The target is D,D-heptose 1,7-bisphosphate phosphatase from Bacteroidota.

Target sequence: MKSTKPYSTLFLDRDGVINKQRPHDYVKSPDEFIFLDGVLEALELLSPLFDHIVIVTNQRGVGKGVMSRETLEEIHASMLATIALHGGRIDKVYVCTATSDSHKSRKPNIGMALQAKQDFPDIDFSTSFMAGDSISDMLFAKNAGITGIFIGNKYGPGEISKTLYQAHYSDLLSFAQAFFL

Starting minibinder sequence: DEFEEIAEAIIRAFMGNDKYEEILREAAKEALKFLKKNGKGLSKKDRREALREALKELMKRFREALRKQ

Predicted structure:
């Protein structure tokens, strides 16, 4: 099914973009998953702009045995239900549970982007965005040929090169609103 | 039907795991029966609340099914 939307795909990190990060820990239950301010509104605004909106998330805690895959799937089902209730959508969630940094699916490696293209063959990386809060997200975008959008304020001065991203926003809502200015 | 659309969106986001997809479909079927039984004749506002309750029922049934794995 082909859409006439202006952009191909929005790739989203989960932790630090959609939900609050837990300092030195993992989100290990639905009760620990807290949407960042404005995210539900942002996703409603973004939904008509993209053919596909997908999450790409590194979840080493599953590979380390801190939580089961079933627990992660419960967290994601609850997240998806809430997003849909507020008028947004996520078309697929891609997870890497590997503990090794060299795993092809672990960001900044692009295995999850390649899997998304297999699932949605009409994906065009050159008209796609990656919104993430980390250097690994911006490198993921660069490695896949996707426009990198840096979200949040995780890094101090000089800790992230401005050449790694096209734009910087304090939160996902600010990014979403920029399409309407 | 808004419940069915939301349930299908959740199920499709889990595409690639036939076991969890099947569990979600079965849970959605049961939650839909609950919604149809309890949602008849409700106002638009009350139908929205019934939708939220049906989605809670869906998540409850999915969680319960996962624990039996």
């Amino acid at each position: 099914m082909k859409s006439t939307k202006p952009y191909s795909t929005l790739f989203l990190d989960r932790d630090g973009v959609i939900n609050k990060q837990r300092p030195h820990d993992y989100v290990k239950s639905p009760d620990e998953f807290i949407f960042l301010d404005g995210v539900l509104e942002a996703l409603e605004l973004l939904s008509p702009l993209f053919d596909h909106i997908v999450i790409v998330t590194n979840q080493r805690g599953v590979g380390k045995g801190v939580m089961s895959r079933e627990t992660l799937e419960e967290i994601h089902a609850s997240m998806l239900a809430t997003i849909a209730l507020h008028g947004g959508r996520i078309d697929k969630v891609y997870v890497c549970t590997a503990t090794s940094d060299s795993h092809k699916s672990r960001k900044p490696n692009i295995g999850m982007a390649l899997q998304a293209k297999q699932d949605f063959p009409d994906i065009d990386f050159s008209t796609s965005f990656m919104a993430g809060d980390s250097i690994s997200d911006m490198l993921f975008a660069k490695n896949a040929g996707i426009t990198g959008i840096f979200i949040g304020n995780k890094y101090g001065p000089g800790e992230i090169s401005k050449t790694l991203y096209q734009a910087h926003y304090s939160d996902l809502l600010s990014f979403a609103q920029a399409f309407f200015l | 039907d808004e419940f069915e659309e939301i349930a299908e969106a959740i199920i499709r986001a889990f595409m690639g795991n036939d076991k969890y997809e099947e569990i979600l479909r079965e849970a959605a079927k049961e939650a839909l029966k609950f919604l149809k039984k309890n949602g008849k004749g409700l106002s638009k506002k009350d139908r929205r609340e019934a939708l939220r309750e049906a989605l809670k029922e869906l998540m409850k049934r999915f969680r319960e099914a996962l624990r039996k794995q």

All structures and effects described here are predictions from a structural model, and none has been verified by measurement.

If we introduce Leu51Met into the starting binder, should we expect it to improve?

Prediction: No, expect a decline. Leu51, in the binder's third helix, rests against the target's Leu85. With methionine, the model cannot place the binder with confidence. A branched leucine may fit this hydrophobic contact better than a longer, more flexible chain. The starting sequence remains the working design, the one each candidate is built on and compared with.

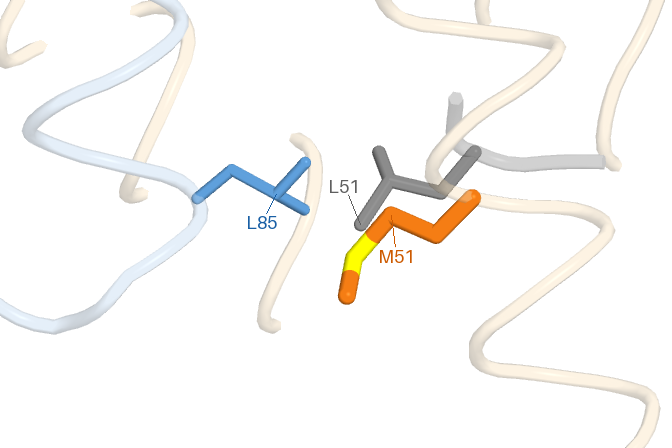
Leu51Met beside the target's Leu85, with the old side chain in gray, the new one in orange and target residues in blue. These views use one predicted model apiece and draw its polar contacts as dashes; some don't hold up in repeat predictions, and the text doesn't count them.

Is Ile10Phe expected to make the binder–target association less stable?

Prediction: Yes, the association becomes less stable. Ile10, in the first helix, lies against the target's Ala77, Leu80 and Ala81. Phenylalanine gives no reliable binding pose. Alanines let a partner helix come close, so an aromatic ring may be too bulky here. Ile10 stays.

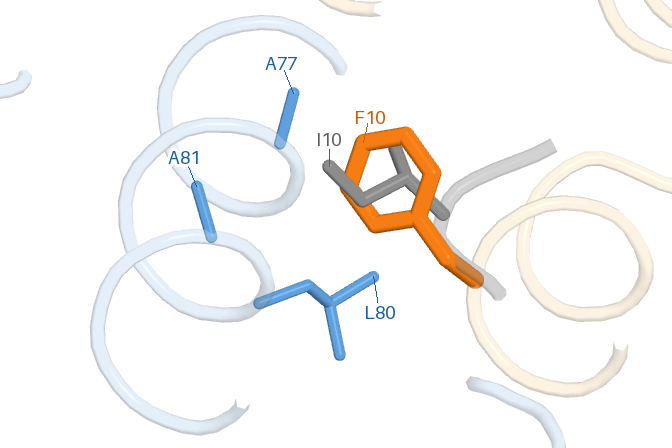
Ile10Phe with the target's Ala77, Leu80 and Ala81.

How does Ile10Met + Arg63Gln alter the way the binder recognises the target?

Prediction: Recognition worsens. Methionine replaces the branched side chain on that same patch, while glutamine removes the charge behind a salt bridge from the third helix to the target's Glu74. The binder's placement becomes uncertain. Either mutation could be responsible, and neither is kept.

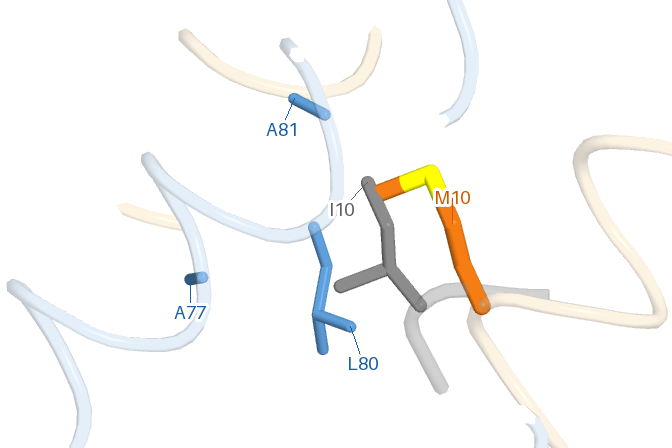
Ile10Met with the target's Ala77, Leu80 and Ala81.

What is the verdict on Asn17Lys + Tyr20Lys?

Prediction: Detrimental. Asn17, in a loop, has no steady target contact. Tyr20, in the second helix, lies against the target's Glu70 and Glu73 and hydrogen-bonds to Glu70. Lysines might seem natural partners for these glutamates, but no dependable pose emerges. Adding positive charge near an acidic patch is apparently not enough, and the pair is dropped.

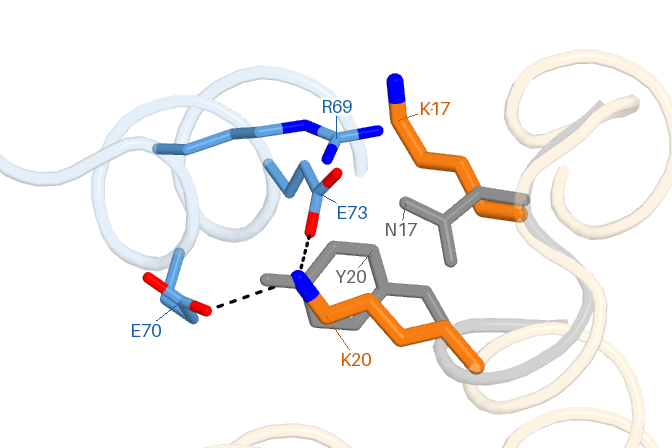
Tyr20Lys and Asn17Lys with the target's Arg69, Glu70 and Glu73.

Is Ala9Gln + Met15Gln predicted to strengthen binding?

Prediction: Yes, binding is expected to be much stronger. Ala9, in the first helix, has no steady contact, whereas Gln9 reaches the backbone of the target's Gly88 with a hydrogen bond. In the loop, Met15 lies against the target's Lys92 and forms a backbone hydrogen bond to it; Gln15 instead rests on the target's Val93 and Tyr94. The binder's Phe62 also gains contact with the target's Glu73. Glutamine's reach and amide group plausibly suit these sites, though the credit cannot be divided. Both mutations enter the working design.

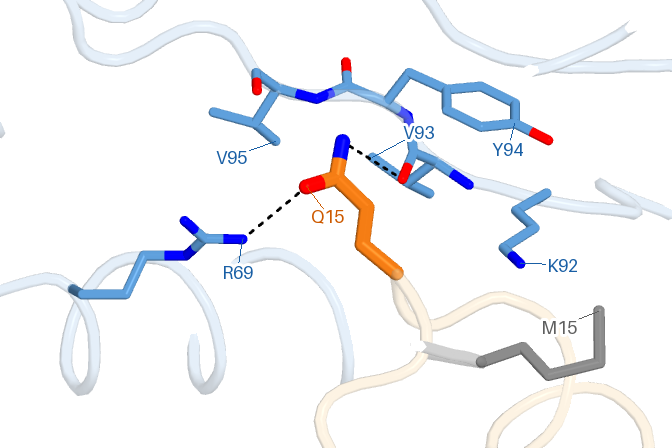
Met15Gln with the target's Arg69, Lys92, Val93, Tyr94 and Val95, the old binder laid onto the new pose.

If we introduce Tyr20Ala, should we expect the binder to improve?

Prediction: Yes, improvement is expected. Alanine gives up tyrosine's packing and hydrogen bond at the target's Glu70 and only grazes Glu73, which now accepts a hydrogen bond from the binder's Asn17. Other contacts go too: the backbone hydrogen bond from Ala13 to the target's Val93, and the packing of Gln15 and Leu66 on the target's Tyr94 and Glu74, respectively. Removing the ring may let the loop settle better, but the contacts do not fully explain the gain. Ala20 is carried forward.

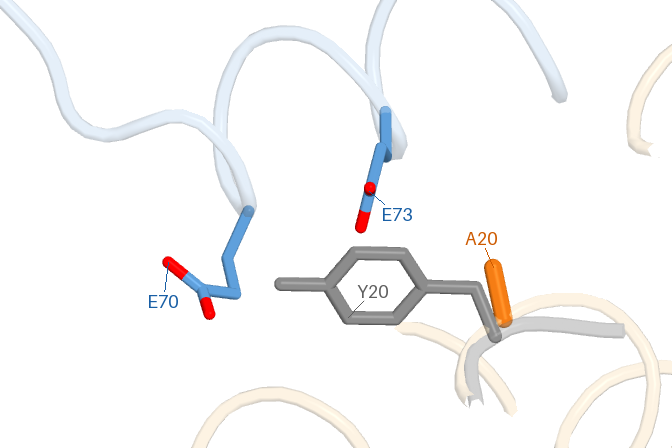
Tyr20Ala with the target's Glu70 and Glu73.

Is Ala13Lys + Arg63Leu expected to make the association less stable?

Prediction: Yes, it becomes much less stable. Ala13, in the first helix, sits against the target's Leu80, and Arg63 lies along the target's Glu74. The candidate has no trustworthy pose. Lysine may crowd a close hydrophobic contact, and leucine offers the glutamate no complementary charge. Both mutations are discarded.

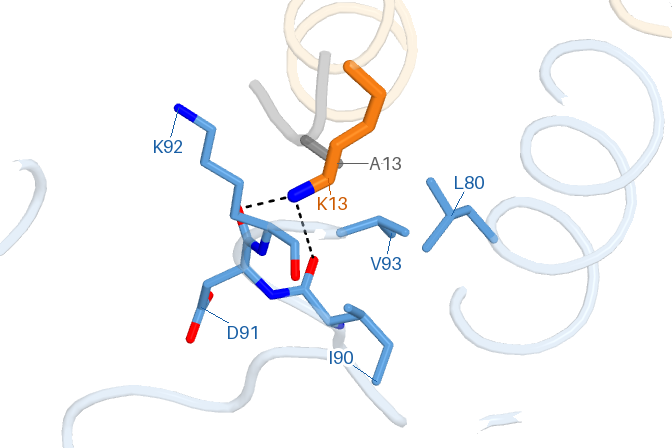
Ala13Lys with the target's Leu80, Ile90, Asp91, Lys92 and Val93.

How does Leu66Ala alter recognition of the target?

Prediction: Recognition worsens greatly. Leu66, near the end of the third helix, packs against the target's Glu70, while alanine only brushes Glu70 and Glu74. At the helix's other end, Arg48 stops packing against the target's Leu85. Glutamate has a nonpolar stem, and covering it with leucine may help seat the whole helix. Leu66 stays.

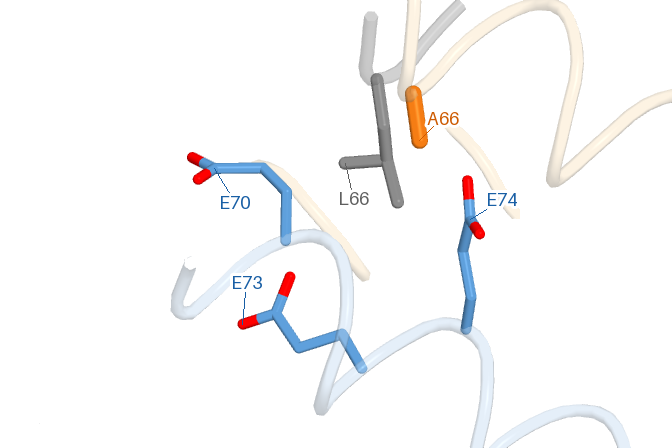
Leu66Ala with the target's Glu70, Glu73 and Glu74.

What is the verdict on Arg52Ile + Leu66Lys?

Prediction: Strongly detrimental. In the third helix, Arg52 rests on the target's Leu85 and Leu66 on the target's Glu70. Isoleucine beside a leucine and lysine beside a glutamate both sound reasonable, yet the model finds no convincing arrangement. This candidate alone cannot show which mutation is at fault, and the working design is unchanged.

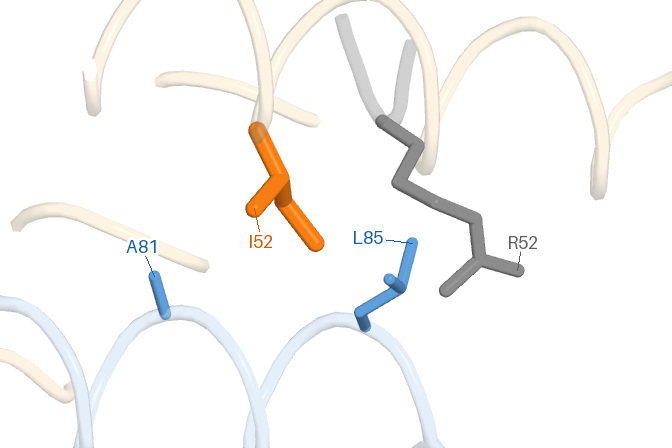
Arg52Ile with the target's Ala81 and Leu85, the candidate laid onto the working design's pose.

Is Arg48Asn + Phe62His predicted to strengthen binding?

Prediction: No, binding is expected to be much weaker. Both sites are in the third helix. Arg48 lies against the target's Leu85 and hydrogen-bonds to its backbone, while Phe62 covers the target's Glu73 and Ala77. With the pair mutated, the pose is uncertain. Asparagine may lack the reach, or histidine may be too polar for the surface it inherits. Neither is kept.

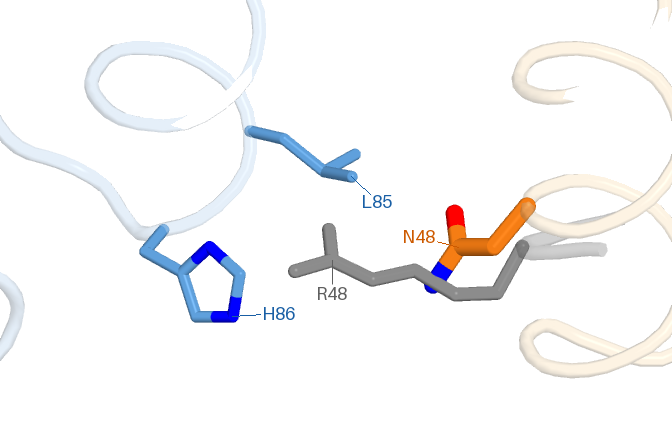
Arg48Asn with the target's Leu85 and His86, the candidate laid onto the working design's pose.

If we introduce Ile6Leu + Phe14Leu, should we expect the binder to improve?

Prediction: No, expect a large decline. In the first helix, Leu6 keeps isoleucine's contact with the target's Ala84. Phe14 lies on the target's Glu73 and Ala77, whereas Leu14 meets Ala77 and Leu80. The binder's Ala13 regains its backbone hydrogen bond to the target's Val93, but Arg48 loses its packing on the target's Leu85. Since both replacements are hydrophobic, shape probably matters, perhaps the breadth of the ring at position 14. The pair is dropped.

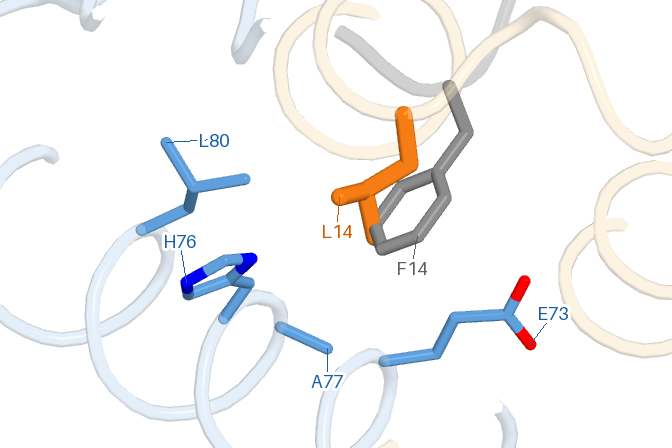
Phe14Leu with the target's Glu73, His76, Ala77 and Leu80.

Is Arg52Ile alone expected to make the association less stable?

Prediction: No, the association becomes more stable. Like arginine, isoleucine packs against the target's Leu85, and the binder's Phe14 gains contact with the target's Leu80. A compact nonpolar side chain plausibly suits leucine better than a flexible charged one. This also points to Leu66Lys as the source of the earlier pair's decline. Ile52 joins the working design.

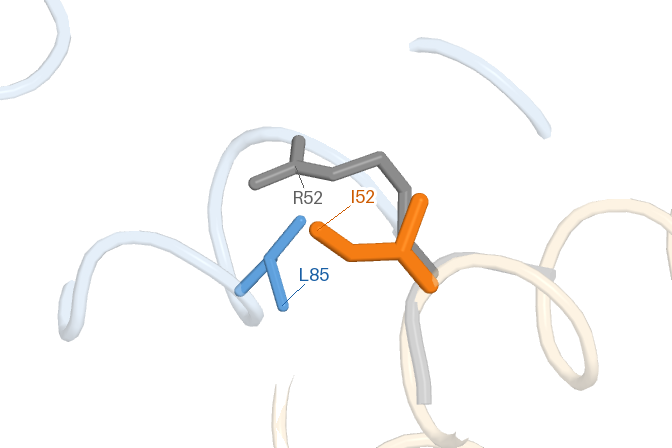
Arg52Ile with the target's Leu85.

How does Arg48Glu + Leu66Lys alter recognition of the target?

Prediction: Recognition worsens greatly, and the binder can no longer be placed reliably. Glutamate cannot donate arginine's hydrogen bond to the backbone of the target's Leu85, and lysine again replaces the leucine on the target's Glu70. Because Leu66Lys is already suspect, the result says little about Arg48Glu itself. Both are discarded.

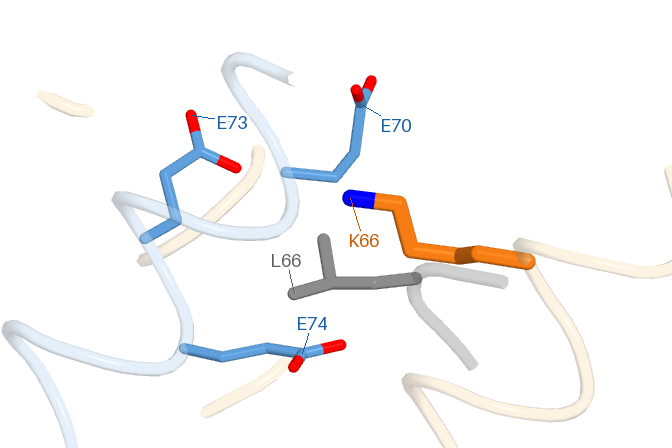
Leu66Lys with the target's Glu70, Glu73 and Glu74, the candidate laid onto the working design's pose.

What is the verdict on Ala50Val + Met59Leu?

Prediction: Strongly detrimental. In the third helix, Ala50 has no steady target contact, while Met59 lies across the target's Ala77 and Ser78. No well-defined pose results. Branched leucine may fit these small residues less well than methionine, or valine, which favors helices less than alanine, may disturb the binder's fold. The working design keeps Ala50 and Met59.

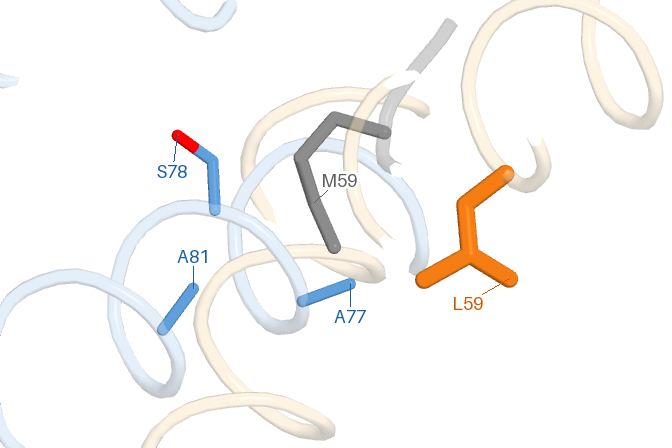
Met59Leu with the target's Ala77, Ser78 and Ala81, the candidate laid onto the working design's pose.

Is Arg63Lys predicted to strengthen binding?

Prediction: No, binding is expected to be much weaker. Arg63 rests against the target's Glu74, and lysine leaves the pose unresolved despite keeping the positive charge. Arginine's reach and broad, flat guanidinium group therefore seem to matter, which also fits the declines of the pairs carrying glutamine or leucine here. Arg63 stays.

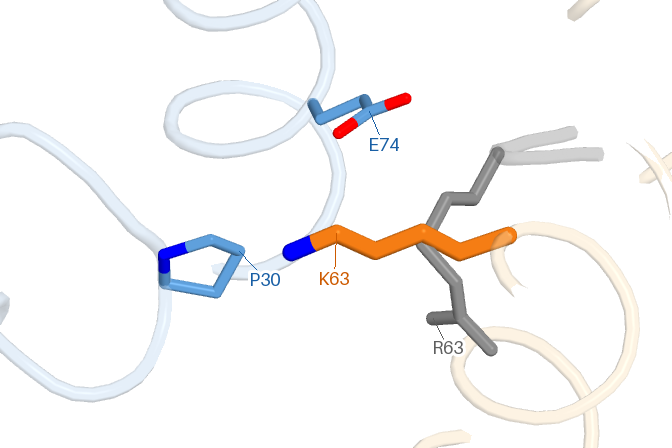
Arg63Lys with the target's Pro30 and Glu74.

If we introduce Glu5Arg + Ile10Val, should we expect the binder to improve?

Prediction: Yes, improvement is expected. Glu5, in the first helix, has no steady contact, but Arg5 hydrogen-bonds to the backbone of the target's Ala84. Val10 keeps isoleucine's contacts with the target's Ala77, Leu80 and Ala81. Nearby, Ile6 gains the target's Ala81, and Gln9 packs on the target's Ala84 and renews its hydrogen bond to Gly88. At the target's Leu85, Arg48 loses its hydrogen bond and Ile52 its packing. The smaller valine may let the first helix sit closer while arginine tethers it, though neither is tested alone. Both are carried forward.

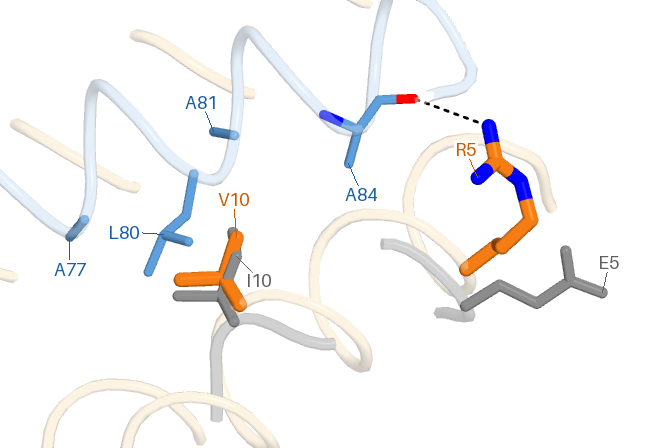
Ile10Val and Glu5Arg with the target's Ala77, Leu80, Ala81 and Ala84.

Is Ala13His + Arg48Ile expected to make the association less stable?

Prediction: Yes, it becomes much less stable. Ala13 touches the target's Leu80 and Arg48 the target's Leu85, and replacing both leaves no credible pose. Histidine, like lysine before it, may be too large at position 13, or isoleucine may be too short at 48. Neither is kept.

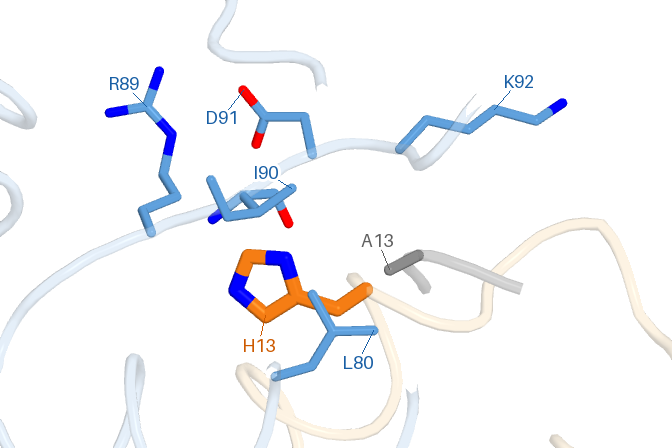
Ala13His with the target's Leu80, Arg89, Ile90, Asp91 and Lys92, the candidate laid onto the working design's pose.

The best design overall carries Glu5Arg + Ala9Gln + Ile10Val + Met15Gln + Tyr20Ala + Arg52Ile. It is predicted to be far better than the start, with a confidently modelled interface.

Final sequence: DEFERIAEQVIRAFQGNDKAEEILREAAKEALKFLKKNGKGLSKKDRREALIEALKELMKRFREALRKQ

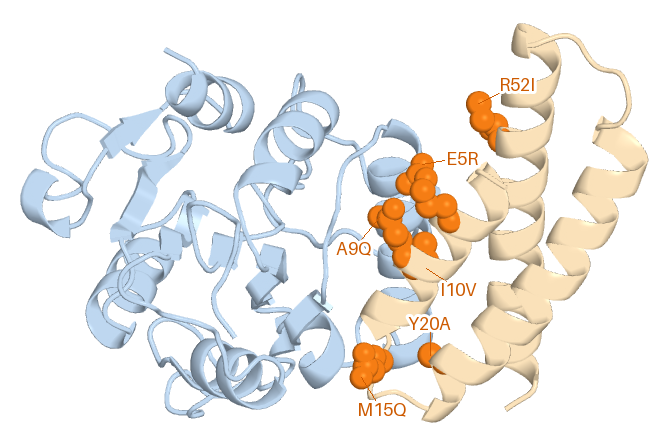
The final complex, with the target in pale blue, the binder in pale orange and side chains that differ from the start as orange spheres.

The predictions favor a binder that fits closely along the target's helix from Glu70 to Leu85. Over the target's Ala77, Leu80, Ala81 and Ala84, they favor compact nonpolar side chains at binder positions 6, 10 and 13, flanked by Phe14, Met59 and Phe62. The target's Leu85 is covered by the binder's Ile6, Leu51, Leu55 and Arg48. Isoleucine is preferred to arginine at nearby position 52, although it makes no steady contact in the final model.

At the helix's acidic end, the favored arrangement is Arg63 in a salt bridge with the target's Glu74, Leu66 against the target's Glu70, and a small residue at binder position 20, with Asn17 hydrogen-bonding to the target's Glu73. Polar residues secure the edges in the model: Arg5 and Gln9 hydrogen-bond to the backbone of the target's Ala84 and Gly88, and Gln15 forms a backbone hydrogen bond with the target's Lys92.

The predictions argue against an aromatic ring at position 10, methionine at 51, lysine at 63, and alanine or lysine at 66. On weaker evidence from paired mutations, they also discourage enlarging Ala13 or replacing Phe14, Arg48, Met59 or Phe62. Against this target, they favor a close match of shape over simply adding opposite charge.